# Nanobody mutants against a DUF6455 domain-containing protein from Roseobacteraceae

Target sequence: MHDLDKLKRHAALFDEMAQLQDVDLEQAMLDGHLSIPDLDDAVLRCANCKEPRACAVWQAQQSVPVIQPPAYCQNQELFTELKEG

Starting nanobody, numbered sequentially along the chain: DVQLQESGGGSVQAGGSLTLSCTASGLPSGIYILGWYRQAPGKERELIATITFGRTTIYKDSVQGRFIITRDNTGDNTKSTVTLQMNRLKPEDTAVYYCNTEDIVTEDETWGQGTRVTVSS

Folding the sequences together gives this model.
């Protein structure tokens, strides 16, 4: 069980990673493409990432939409699915 | 400078509801997260709910389903209003509630003054 502080941080990293790819998480949920359990699972997968600081630094350096997350991202498959609709 | 102002605290009987509000201004650029913490007398401050810019939420298990955190990102990215709707309140929810922001990269935090919530049995 991850502590709440870790989950808080990874929710922010997951959300920003989606925004960098032009994936609107709120809209995906409204369209029925992302359920609440899917979102919860995504945050938990992100919390298992071994590179959270590298992820935060990388995200802060981006100024344009990105095609995909760094290779270490535990949510590559989910983001691919959300981008394909 | 980040400034946080809480409001909405007060006294209520068990089973009642309260809505807390936090007006945030001067929010930094970069990745940050907004949240609510609480501190009961003689206890450590504990995280109870957070919300991201994209409205992804995290809740402490003991408040899940009873508390709802929301945010209003009005068109100025340096400002936000964060709301905590507290339902089915219990005496153990009695605490001072604090609004908080954290920059995820630098880990710098800012805290509000706190608003007191008292739940009578």
């Amino acid at each position: 069980m991850h502590d709440l502080d870790k989950l808080k941080r990874h929710a922010a990293l997951f959300d920003e990673m989606a925004q960098l790819q032009d994936v609107d998480l709120e809209q995906a949920m409204l369209d029925g493409h992302l359920s609440i359990p899917d979102l919860d699972d995504a945050v938990l997968r992100c919390a298992n990432c071994k590179e959270p600081r590298a992820c935060a630094v990388w995200q802060a350096q981006q100024s344009v939409p990105v095609i995909q997350p760094p290779a270490y991202c535990q949510n590559q498959e989910l983001f691919t699915e959300l981008k394909e609709g | 400078d980040v400034q946080l102002q809480e409001s909405g605290g007060g006294s209520v009987q068990a089973g009642g509801s309260l809505t807390l509000s936090c007006t945030a201004s001067g929010l930094p650029s970069g990745i940050y997260i907004l949240g609510w913490y609480r501190q009961a007398p003689g206890k450590e401050r504990e995280l109870i709910a957070t919300i991201t810019f994209g409205r992804t939420t995290i809740y402490k298990d003991s408040v899940q389903g009873r508390f709802i955190i929301t945010r209003d990102n009005t068109g100025d990215n340096t400002k936000s209003t964060v709301t905590l709707q507290m339902n089915r309140l219990k005496p153990e929810d009695t605490a001072v509630y604090y609004c908080n922001t954290e920059d995820i990269v630098t880990e710098d935090e800012t805290w509000g003054q706190g608003t007191r919530v008292t739940v009578s049995s």

The structures and effects described here were computed, so they are predictions that no measurement has confirmed.

## p.Gly54Lys

The nanobody's Gly54, in CDR2, hydrogen-bonded through its backbone to the target's Asp15. Lysine here was predicted to impair binding severely. The mutant could not be placed reliably on the target, leaving no contacts to interpret. A long, charged side chain may have been hard to accommodate so close to the target's helix.

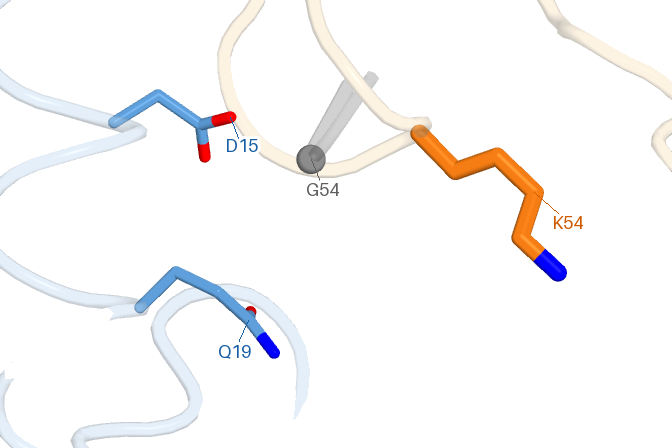
The p.Gly54Lys change near target Asp15 and Gln19, with the old residue in gray, the new one in orange and target residues in blue. The close-ups each come from a single predicted structure, whose polar contacts are dashed; the discussion ignores those that don't recur across predictions.

## p.Val105Arg

In CDR3, Val105 rested against target Ala56 and made a backbone hydrogen bond to target Arg53. The change to arginine was predicted to impair binding. The new side chain lay across Ala56 and Ala60, but the hydrogen bond was gone, and those alanines probably offered little to a positive charge.

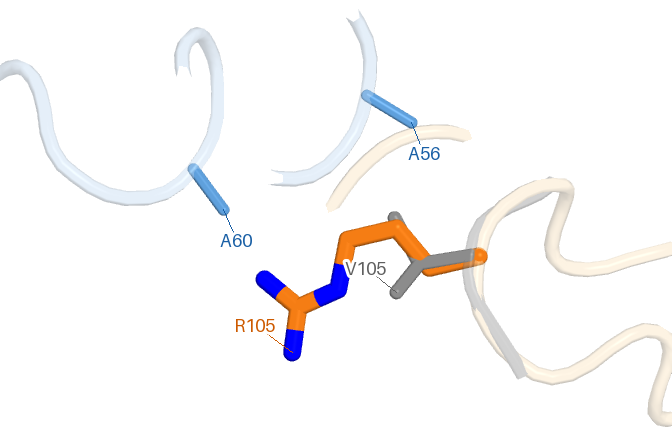
The p.Val105Arg change beside target Ala56 and Ala60.

## p.Gly54His

Histidine was next to replace Gly54, whose backbone bonded to target Asp15. This was expected to impair binding. His54 touched Asp15 and Gln19 and hydrogen-bonded to Glu16, while the nanobody's Thr56 gained a bond to Asp15. The original backbone bond disappeared, however, suggesting that the ring had shifted the loop.

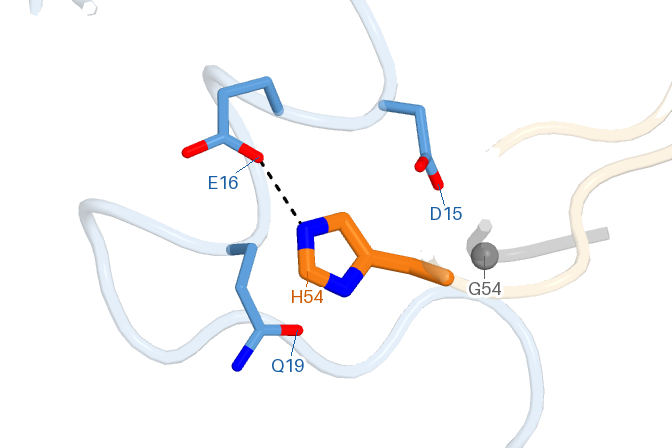
The p.Gly54His change with target Asp15, Glu16 and Gln19.

## p.Glu102Gly

Glu102 in CDR3 formed a salt bridge with target Lys8, though it also sat near the like charge of Asp5. Replacing it with glycine was predicted to impair binding sharply, and no dependable arrangement of the complex emerged. The salt bridge probably outweighed the repulsion, although glycine may also have loosened the loop.

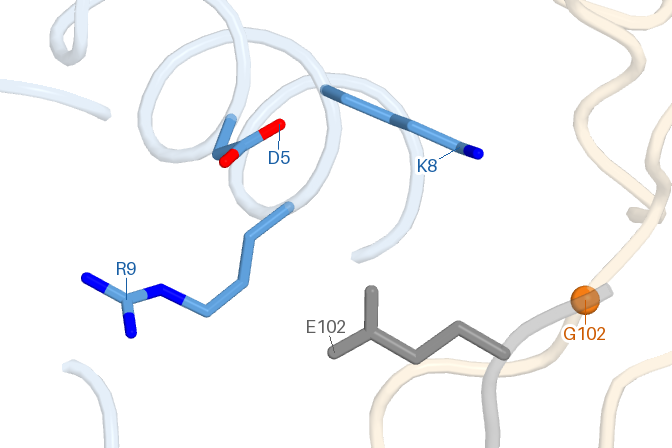
The p.Glu102Gly change near target Asp5, Lys8 and Arg9.

## p.Ile33Phe

Ile33 in CDR1 nestled against target Lys8 and Ala12. According to the model, phenylalanine impaired binding. It kept the Lys8 contact but lost Ala12, and new contacts elsewhere, with target Glu26 and Leu4, did not compensate. A flat ring seemed to fit this spot less well than a compact, branched side chain.

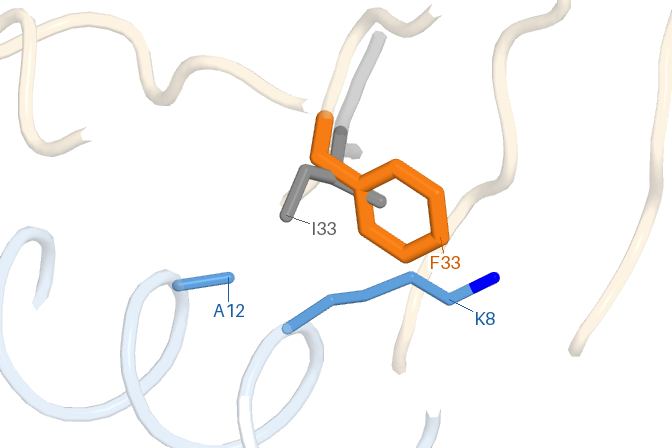
The p.Ile33Phe change against target Lys8 and Ala12.

## p.Thr56Ile

Thr56 in CDR2 leaned on target Leu39. Swapping it for isoleucine was predicted to improve binding, and this mutant became the working design. Ile56 retained Leu39 and reached Phe14 and Asp15 as well. Isoleucine branches like threonine but is larger and nonpolar, which likely suited the greasy patch formed by Phe14 and Leu39.

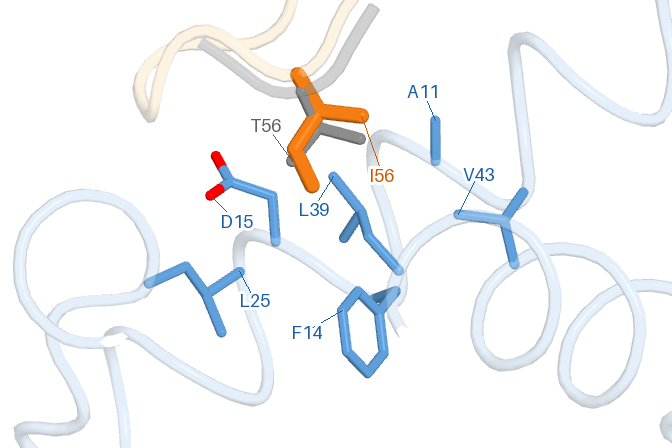
The p.Thr56Ile change among target residues including Phe14, Asp15 and Leu39.

## p.Phe53Ala

In the working design, Phe53 of CDR2 only grazed target Asp15 and Gln19. Trimming it to alanine left predicted binding about the same, and the change was not kept. Alanine made similarly faint contact, so the ring had apparently contributed little on this polar surface.

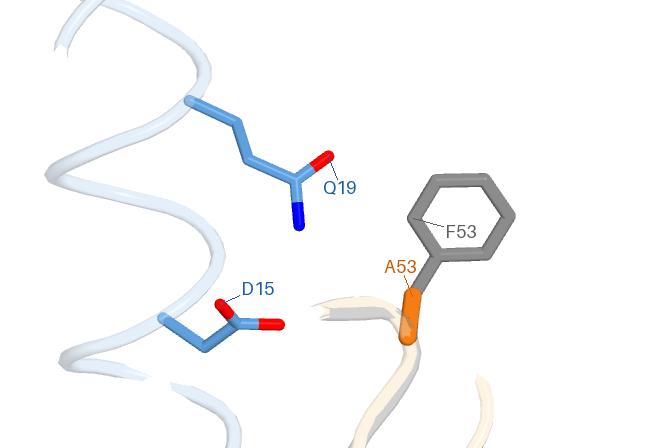
The p.Phe53Ala change near target Asp15 and Gln19.

## p.Ile56Ser

Serine was tried in place of Ile56, which lay against target Phe14, Asp15 and Leu39. The model predicted that this would greatly impair binding. Ser56 merely brushed Asp15 and lost both hydrophobic partners. The three residues seen here suggested a trend: the more nonpolar bulk, the better the patch was covered.

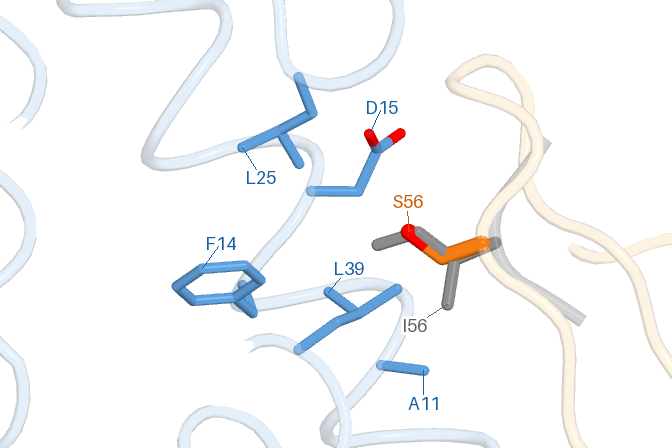
The p.Ile56Ser change among target residues including Phe14, Asp15 and Leu39.

## p.Phe53Arg

Phe53, with its glancing contact to target Asp15 and Gln19, was next changed to arginine. This was predicted to improve binding, and it joined p.Thr56Ile in the working design. The arginine formed a salt bridge with Glu16, a hydrogen bond to Gln19 and a backbone hydrogen bond to Asp15. The nanobody's Val105 also regained its backbone bond to the target's own Arg53. A long, positive hydrogen-bond donor probably complemented this acidic stretch of helix as phenylalanine and alanine could not.

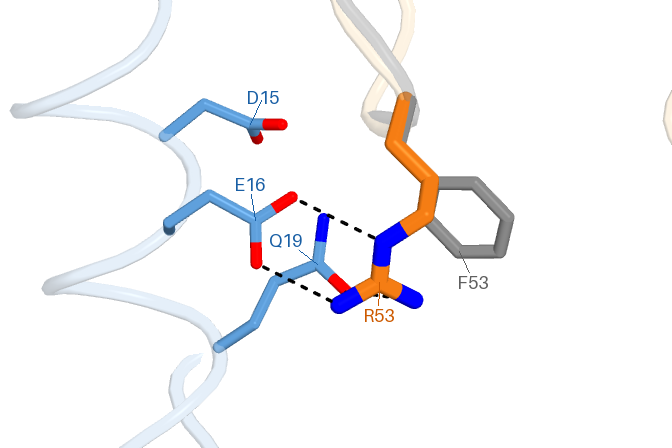
The p.Phe53Arg change facing target Asp15, Glu16 and Gln19.

## p.Arg53Asn

The nanobody's Arg53, bonded to target Asp15, Glu16 and Gln19, was replaced with asparagine. The computed effect was to impair binding. Asn53 hardly reached Asp15 and Gln19, and the nanobody's Ile56 and Ile58 lost touch with target Phe14 and Leu4, respectively. Polarity without length or charge appeared insufficient.

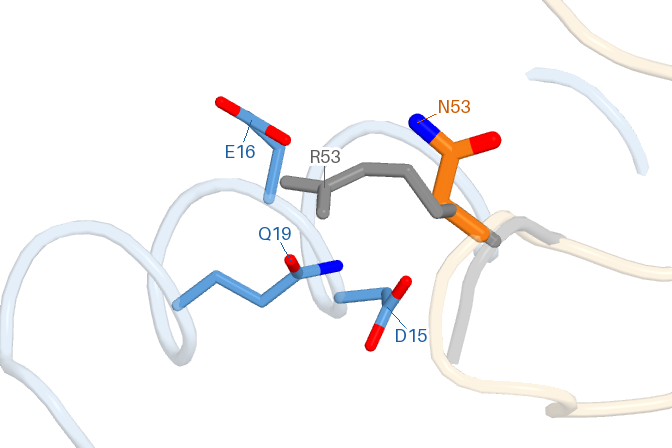
The p.Arg53Asn change facing target Asp15, Glu16 and Gln19.

## p.Ile58Arg

Ile58 in CDR2 covered target Leu4, Leu7 and Ala11. Arginine made no clear difference to predicted binding and was not adopted. It traded those contacts for a salt bridge with Asp40 and a contact with Val43, while the nanobody's Ile56 lost Phe14 and its Arg53 lost the backbone bond to Asp15. Gains and losses may have roughly cancelled.

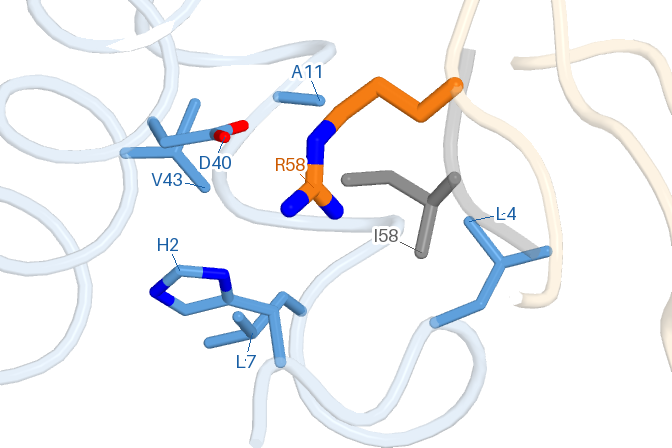
The p.Ile58Arg change with target residues including Leu4, Leu7, Ala11, Asp40 and Val43.

## p.Glu107Asn

Glu107 in CDR3 had only a marginal contact with target Arg9. With asparagine, binding was predicted to stay much as it was, and glutamate remained. Asn107 was just as peripheral, suggesting that the negative charge had gained little from Arg9.

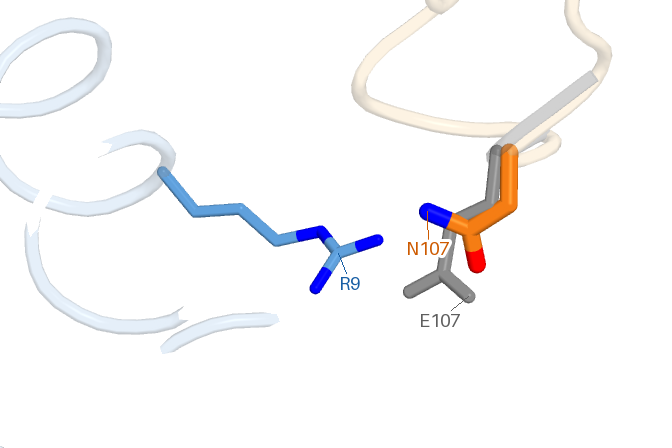
The p.Glu107Asn change near target Arg9.

## p.Ile104Val

In the working design, Ile104 of CDR3 sat against target Leu13. Shortening it to valine was predicted neither to improve nor to impair binding, so isoleucine stayed. Valine still reached Leu13, and either branched hydrophobic residue seemed adequate.

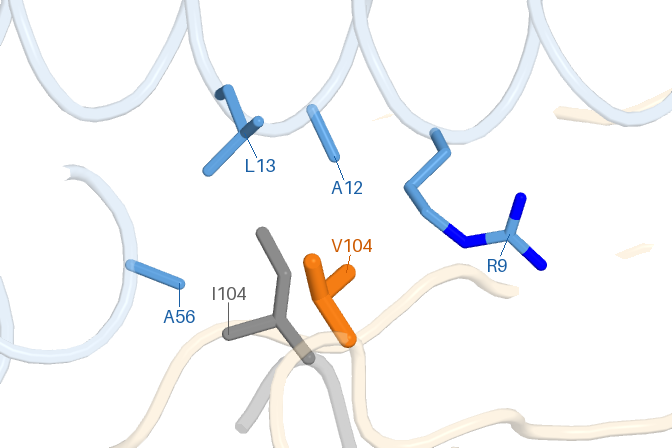
The p.Ile104Val change with target Arg9, Ala12, Leu13 and Ala56.

## p.Arg53Gly

Glycine replaced the nanobody's Arg53, which linked to target Asp15, Glu16 and Gln19. Modelling indicated that this would impair binding. The salt bridge and hydrogen bonds vanished, and Ile56 again slipped off target Phe14. As with asparagine, the result suggested that arginine both supplied a charge pair and helped seat the loop.

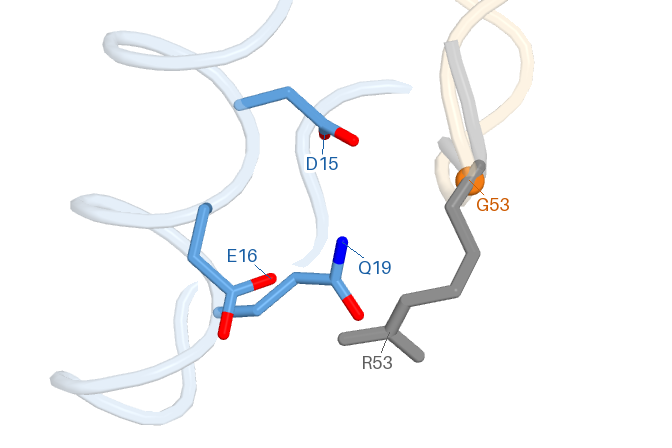
The p.Arg53Gly change facing target Asp15, Glu16 and Gln19.

## p.Thr50Leu

Thr50 in CDR2 touched target Lys8. The leucine mutant was predicted to bind about as well as the working design and was set aside. Leu50 added contacts with Leu4 and Ala11, but the nanobody's Thr52 lost Ala11 and Ala12, and its Arg53 lost the backbone bond to Asp15. The extra bulk may simply have redistributed the packing.

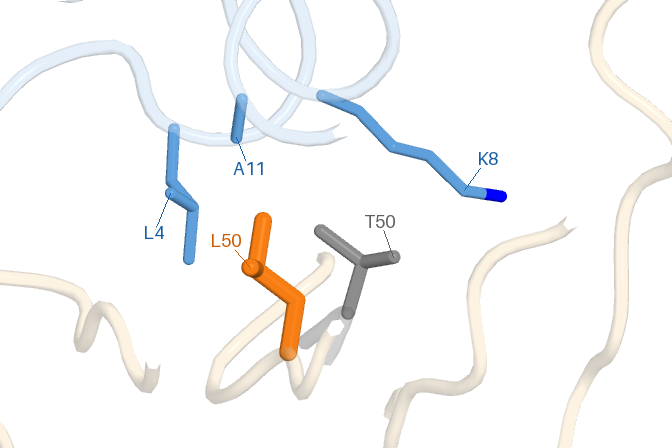
The p.Thr50Leu change against target Leu4, Lys8 and Ala11.

## p.Arg55Asn

Arg55 in CDR2 formed a salt bridge with target Glu26. Asparagine had no evident effect on predicted binding, and arginine was retained. Asn55 hydrogen-bonded to the same glutamate, so a neutral polar partner seemed to suffice there.

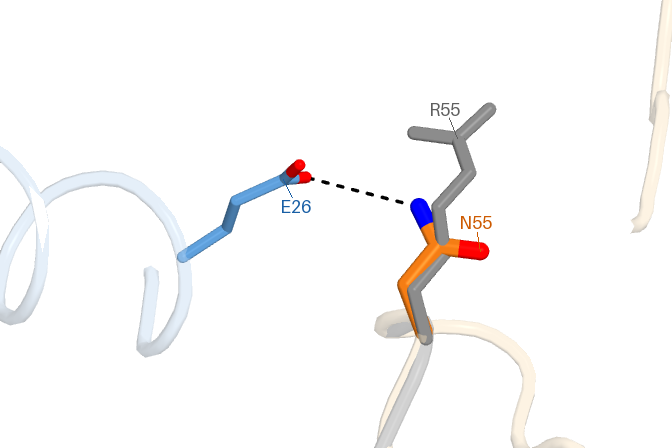
The p.Arg55Asn change beside target Glu26.

## p.Gly54Asn

Gly54, still bonded through its backbone to target Asp15, was changed to asparagine. Predicted binding was essentially unchanged, and the change was not carried forward. Asn54 preserved the backbone bond and added hydrogen bonds to Asp15 and Gln19, though the nanobody's Arg53 lost its bond to Gln19 and Arg55 its salt bridge with Glu26. The position apparently had room for a small polar residue, but not for histidine or lysine.

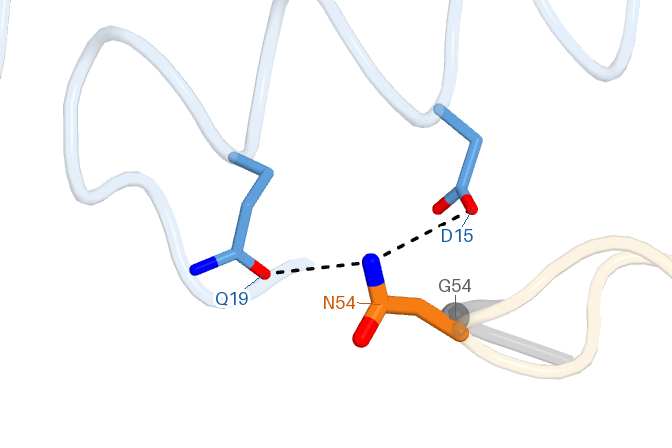
The p.Gly54Asn change beside target Asp15 and Gln19.

## The final design and what the target wants

The best design was p.Phe53Arg/p.Thr56Ile. Together, the changes were predicted to improve binding greatly over the starting nanobody, with moderate confidence in the modelled interface.

Final sequence: DVQLQESGGGSVQAGGSLTLSCTASGLPSGIYILGWYRQAPGKERELIATITRGRITIYKDSVQGRFIITRDNTGDNTKSTVTLQMNRLKPEDTAVYYCNTEDIVTEDETWGQGTRVTVSS

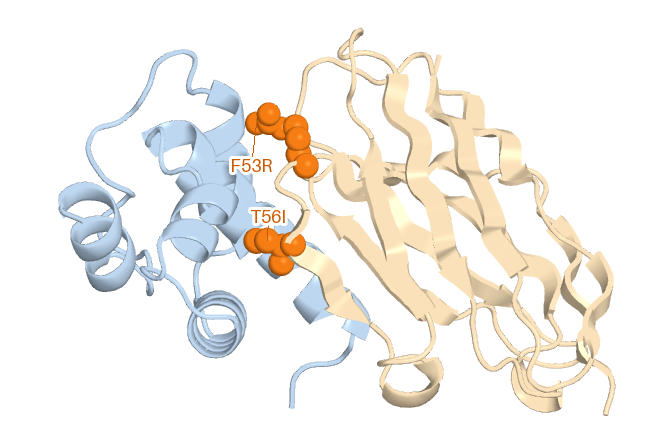
The final complex, with the target in pale blue, the nanobody in pale orange and the side chains changed by p.Phe53Arg/p.Thr56Ile as orange spheres.

The predictions favored a CDR2 matched to two neighboring surfaces: arginine at nanobody position 53 for the target's polar Asp15, Glu16 and Gln19, and isoleucine at 56 for its hydrophobic Phe14 and Leu39. Between them, position 54 did best with glycine or asparagine, which kept the backbone bond to Asp15.

Outside CDR2, the predictions favored the nanobody's Glu102 paired with target Lys8, and compact hydrophobic residues at 33 and 105, against target Ala12 and Ala56. Nanobody positions 50, 55, 58, 104 and 107 each tolerated the one alternative tried.

The choices to avoid, by these predictions, were short side chains at 53, serine at 56, lysine or histidine at 54, glycine at 102, phenylalanine at 33 and arginine at 105. Added contacts alone were a poor guide, because several came at the expense of existing ones.